Substitutions in a nanobody against an archaeal KH domain protein

The target was a K Homology domain-containing protein from unclassified Methanosarcinales, possibly one domain of it.

Target sequence: MLRVADVINAIGRGFSPENAFLLLDDESLLFDVISIAHLTPKTLKRIKGRVIGRNGRTRRVIEDVTGVKISVYGKSIGIIGYPHQAIAAHDAIEMLINGSPHSAVYSFLEKKQRAEERFFFADDKRR

Starting nanobody (both chains numbered sequentially): QVQLVESGGGLVQAGGSLRLSCAASGRISGISMVGWFRQAPGKERESVAAISNFNGRTHYADSVKGRFTISRDNSKNTVYLQMNSLKPEDTAVYYCAALVSSGGRGGSFETYWGQGTQVTVSS

All structures and binding outcomes below are computational predictions, and none was measured.

1. The first variant changed nanobody threonine 111 to histidine in CDR3, where the threonine lay against the target's Phe119. Compared with the starting reference, this was predicted to be damaging. The variant could not be placed reliably on the target, perhaps because a bulky ring did not fit beside Phe119.

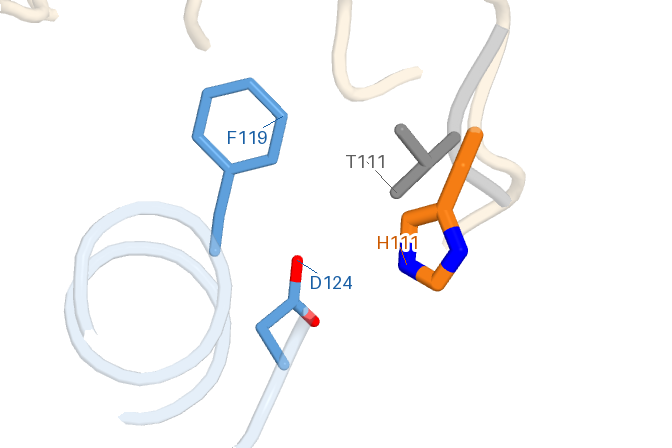
Threonine 111 to histidine overlaid on the reference pose, with the old side chain gray, the new one orange and target Phe119 and Asp124 blue. Each close-up shows one of several predicted models, with close polar atoms joined by dashes; the text goes by what most predictions agree on, which may be fewer bonds.

2. The substitutions were glycine 35 to aspartate (CDR1), phenylalanine 54 to histidine (CDR2) and glycine 107 to arginine (CDR3). The glycines had grazed target Phe119 and Lys111, respectively, while the phenylalanine met target Thr66, His84 and Lys112. Predicted affinity fell. No dependable binding geometry emerged, so the contacts could not single out a cause.

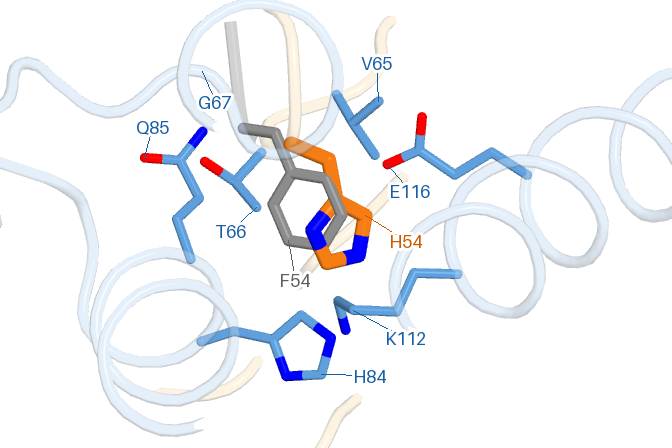
Phenylalanine 54 to histidine overlaid on the reference pose, near target Thr66, His84 and Lys112.

3. Methionine 33 to alanine in CDR1 accompanied phenylalanine 54 to leucine. The methionine had touched target Glu116 and Phe119, and the phenylalanine target Thr66, His84 and Lys112. The pair was predicted to strengthen binding and became the reference. Both smaller residues kept those partners, and Leu54 added a backbone hydrogen bond to target Gln85, although nanobody Gly106 lost one to target Lys111. Reduced bulk may have eased the fit, but neither substitution was tested alone.

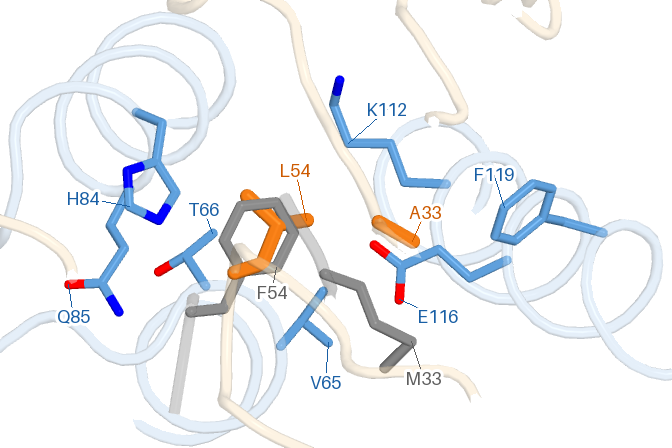
Methionine 33 to alanine and phenylalanine 54 to leucine, with target Thr66, His84, Gln85, Glu116 and Phe119.

4. Glycine 107, which only brushed the target's Lys111, was changed to leucine. The variant was predicted to bind more tightly and was carried forward. Leu107 rested against target Phe108 and Lys111, and nanobody Arg105 gained a backbone hydrogen bond to target Lys112. The leucine probably covered nonpolar surface offered by the aromatic ring and the lysine's hydrocarbon stem.

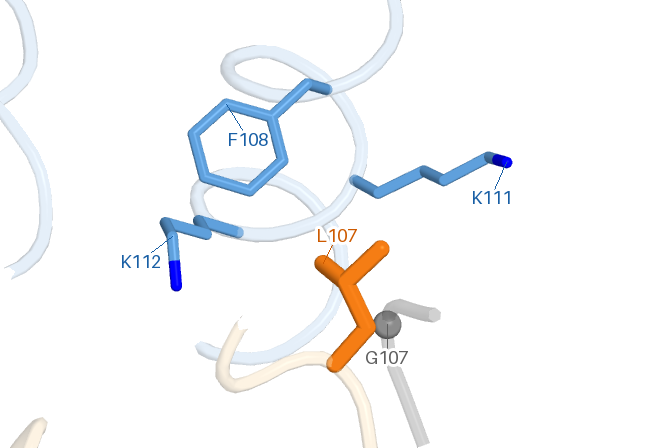
Glycine 107 to leucine, beside target Phe108, Lys111 and Lys112.

5. Leucine 54 to tyrosine was paired with glycine 106 to proline in CDR3. The leucine had contacted target Thr66, His84 and Gln85, and the glycine's backbone had hydrogen-bonded to target Lys112. The combination was predicted to weaken binding. Tyr54 reached target Ala88 and Glu116 and hydrogen-bonded to Lys112, but left Thr66. Pro106 made no lasting contact, and nanobody Arg105 lost its hold on target Met95, Phe108 and Lys112. Proline may have distorted CDR3 enough to outweigh any benefit from tyrosine.

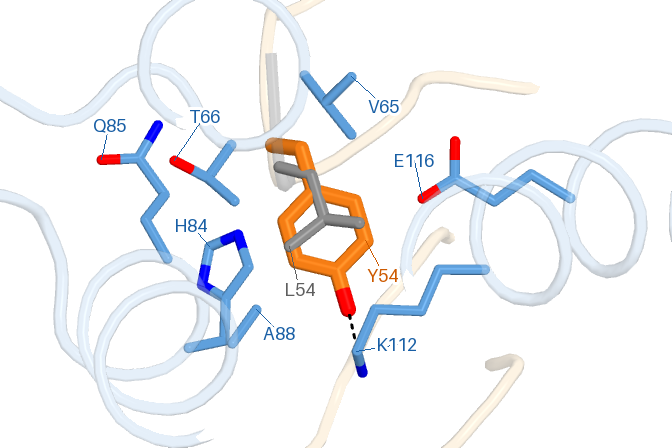
Leucine 54 to tyrosine, among target Thr66, His84, Gln85, Ala88, Lys112 and Glu116.

6. This variant combined serine 29 to threonine in CDR1 with threonine 111 to alanine. The serine had skimmed target His84, and the threonine had touched target Phe119. It was predicted to bind more weakly. Thr29 met target Pro83 and Ala111 kept the Phe119 contact, but nanobody Ala33 lost Phe119, while Ser47 and His59 stopped resting against target Phe120. New contacts with Phe120 and Phe121 apparently did not compensate.

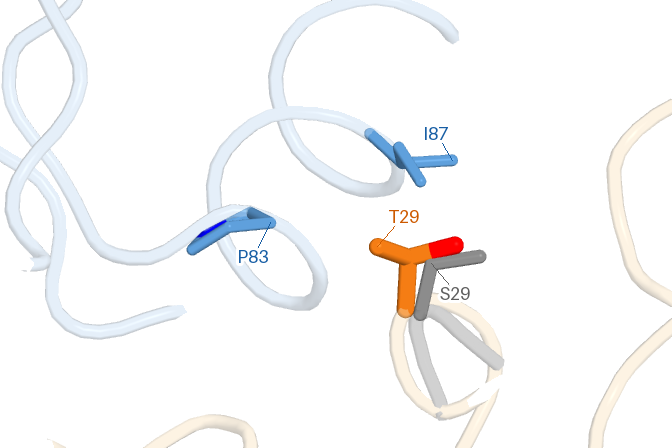
Serine 29 to threonine, near target Pro83 and Ile87.

7. The substitutions were serine 52 to glycine in CDR2, leucine 107 to valine and phenylalanine 109 to leucine in CDR3. On the target, the serine had hydrogen-bonded to Glu116, the leucine had covered Phe108 and Lys111, and the phenylalanine had met Ala115. Predicted affinity dropped. The nanobody shifted, Gly52 lost the hydrogen bond, Val107 had no stable partner, and Leu109 only grazed target Arg118. The shorter side chains probably could not reach their former partners.

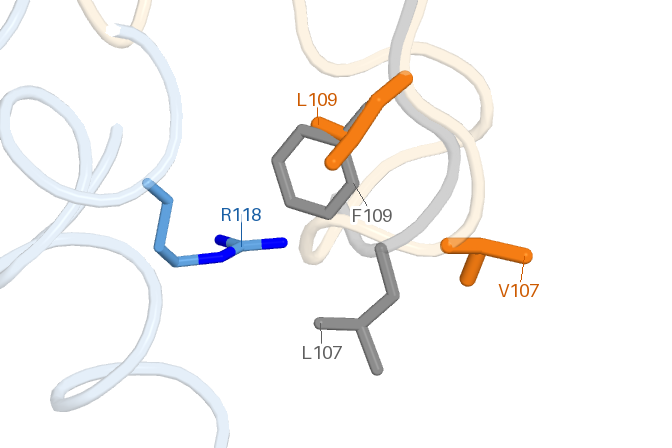
Leucine 107 to valine and phenylalanine 109 to leucine near target Arg118, with the reference overlaid on the new pose.

8. Serine 29 to phenylalanine was combined with leucine 54 to proline. The serine had been at the edge of target His84, while the leucine contacted target Thr66 and His84 and made the backbone bond to Gln85. This was predicted to be severely damaging. Phe29 reached target Pro83, but Pro54 retained only faint contact with target Gly67 and Lys112. Proline lacks an amide hydrogen and restricts the backbone, which could explain the lost bond.

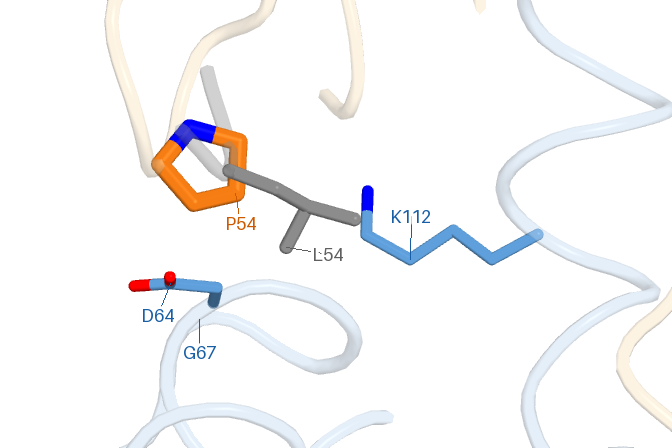
Leucine 54 to proline near target Asp64, Gly67 and Lys112, with the reference overlaid on the new pose.

9. Valine 34 to threonine altered a CDR1 residue in marginal contact with target Phe119. The substitution was predicted to be advantageous, making this the reference. Thr34 remained just as marginal, though nanobody Ala50 now also touched Phe119. The effect may have been indirect, and the contacts did little to explain it.

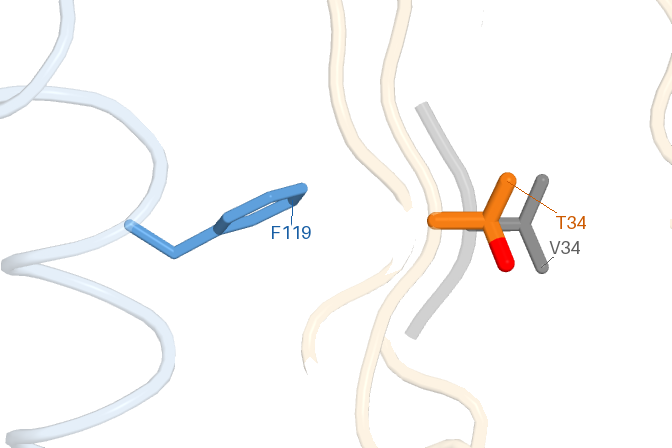
Valine 34 to threonine, near target Phe119.

10. Arginine 57 to lysine in CDR2 came with glycine 106 to proline and phenylalanine 109 to tyrosine. The old residues had made, respectively, a salt bridge with target Glu116, a backbone hydrogen bond to target Lys112 and a contact with target Ala115. Predicted affinity fell sharply. Lys57 paired with target Glu117 instead, and Tyr109 kept Ala115. Pro106 had no steady partner, and nanobody Leu107 lost target Lys111, again suggesting that proline disturbed its neighbors.

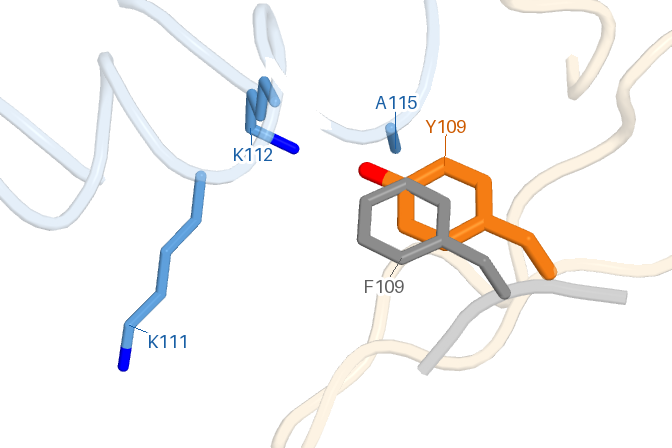
Phenylalanine 109 to tyrosine, with target Lys111, Lys112 and Ala115.

11. Glycine 106, whose backbone bonded to target Lys112, was changed to histidine. Binding was predicted to weaken. His106 found no persistent partner, and contact with Lys112 was gained by nanobody Leu107 but lost by Leu54. Together with the proline variants, this suggested that the loop needed glycine's flexibility or small size.

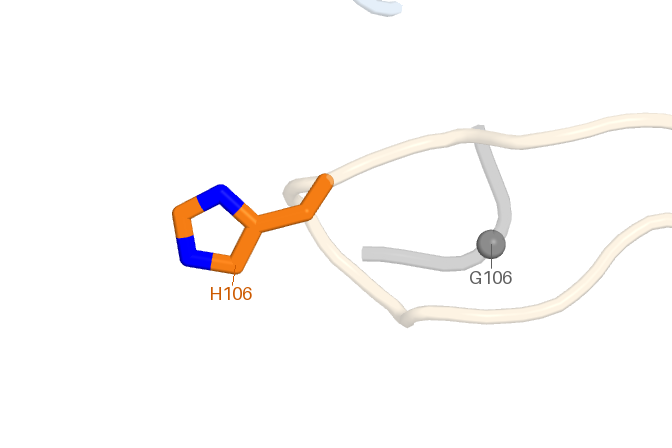
Glycine 106 to histidine, with the reference overlaid on the new pose and no target residue close enough to draw.

12. This variant carried leucine 54 to phenylalanine, serine 101 to glutamate in CDR3 and phenylalanine 109 to tyrosine. The leucine had touched target Thr66, His84, Gln85 and Lys112, the serine had no regular partner, and the phenylalanine lay against target Ala115. Predicted affinity rose, and the variant became the reference. Phe54 kept the leucine's contacts and added target Ala88, while Tyr109 stayed on Ala115. Glu101 formed a salt bridge with target Lys112, and nanobody Arg57 one with target Glu117, although Gly106 lost its backbone bond. Fuller packing and charge pairing may both have helped, but their shares were not separated.

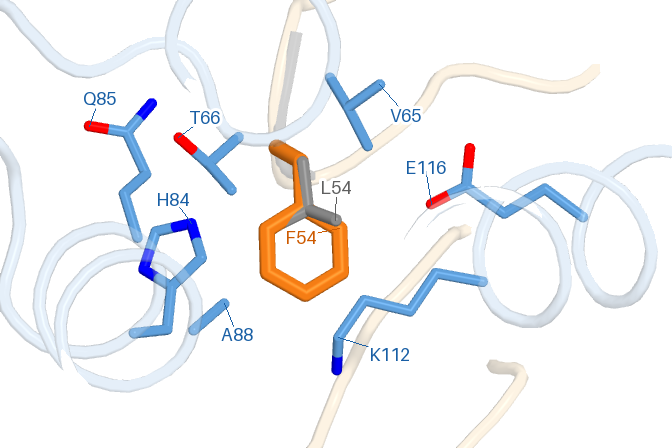
Leucine 54 to phenylalanine, among target Thr66, His84, Gln85, Ala88 and Lys112.

13. Alanine 50 to serine changed a CDR2 residue nestled against target Phe119 and Phe120. The variant was predicted to bind much more weakly. The nanobody shifted, Ser50 kept only Phe120, Ala33 lost Phe119, and Arg57 lost its salt bridge to target Glu117. A hydroxyl was probably costly to bury against these nonpolar rings.

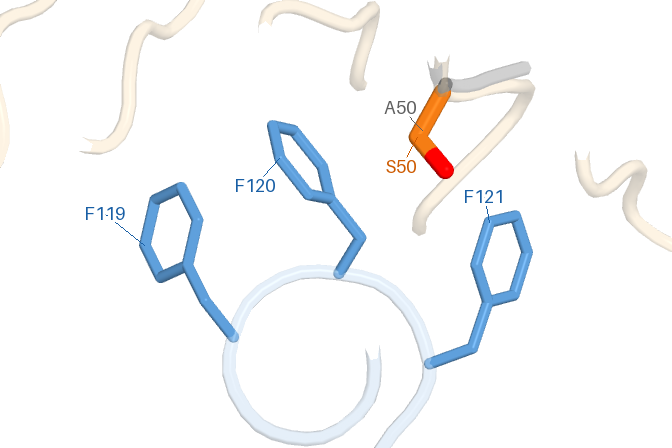
Alanine 50 to serine, beside target Phe119, Phe120 and Phe121.

14. Serine 29 to phenylalanine was joined by phenylalanine 54 to isoleucine and arginine 57 to lysine. On the target, the serine had brushed His84, the phenylalanine had met Thr66, His84, Gln85, Ala88 and Lys112, and the arginine had paired with Glu117. The set was predicted to weaken binding greatly. Phe29 touched target Pro83, Ile54 lost His84 and Ala88, and Lys57 had no stable partner. Nanobody Asn53 and Asn55 also lost hydrogen bonds to target His84 and Asp64, suggesting that CDR2 as a whole was less well seated.

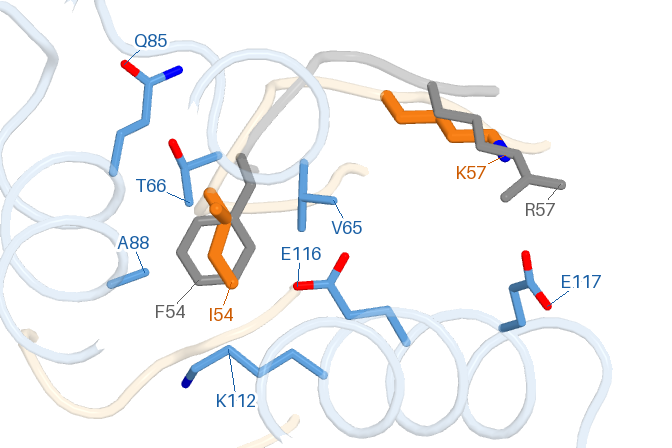
Phenylalanine 54 to isoleucine and arginine 57 to lysine, with target Thr66, Gln85, Ala88, Lys112 and Glu117.

15. The substitutions were phenylalanine 54 to histidine, asparagine 55 to isoleucine in CDR2 and alanine 97 to tyrosine in CDR3. The phenylalanine had occupied the patch around target Thr66 and His84, the asparagine had hydrogen-bonded to the backbone of target Asp64, and the alanine had touched target Phe119. A large fall in affinity was predicted. No trustworthy placement was found, leaving the cause open, although isoleucine cannot make asparagine's side-chain bond and tyrosine may have crowded Phe119.

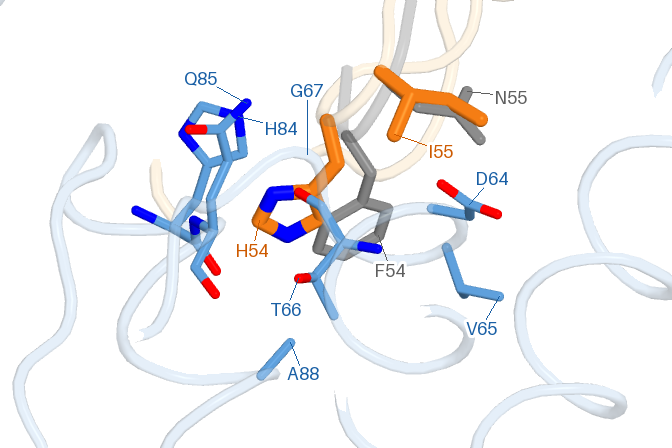
Phenylalanine 54 to histidine and asparagine 55 to isoleucine overlaid on the reference pose, near target Asp64, Thr66 and His84.

Variant 12 was the best overall, with a confidently modelled interface and predicted binding far stronger than at the start. It carried Ala33, Thr34, Glu101, Leu107 and Tyr109, with the original Phe54 restored.

Final sequence: QVQLVESGGGLVQAGGSLRLSCAASGRISGISATGWFRQAPGKERESVAAISNFNGRTHYADSVKGRFTISRDNSKNTVYLQMNSLKPEDTAVYYCAALVESGGRGLSYETYWGQGTQVTVSS

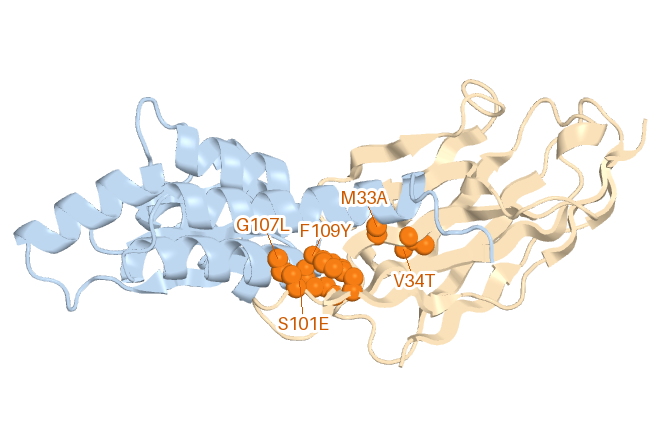
The final complex, with the target pale blue, the nanobody pale orange and side chains that differ from the start as orange spheres.

The predictions favored a close, largely nonpolar fit around the target's helical Phe119 and Phe120, supplied by nanobody Ala33, Ala50, Ala97, Leu99, Thr111 and His59, with framework Phe37 and Ser47. Phenylalanine or leucine at nanobody position 54 suited the patch around target Thr66 and His84. Leucine at 107 covered target Phe108 and Lys111, and an aromatic residue at 109 met target Ala115. Threonine was preferred to valine at 34, for unclear reasons.

Around this core, the favored design paired nanobody Glu101, Arg57 and Arg105 with target Lys112, Glu117 and Asp91, respectively, and kept hydrogen bonds from nanobody Ser52 and Asn55 to target Glu116 and Asp64.

The predictions argued most directly against serine at nanobody position 50, histidine at 111 and replacing Gly106. Larger residues at 29, lysine at 57, and histidine, proline, isoleucine or tyrosine at 54 were also disfavored, though only in combination with other substitutions.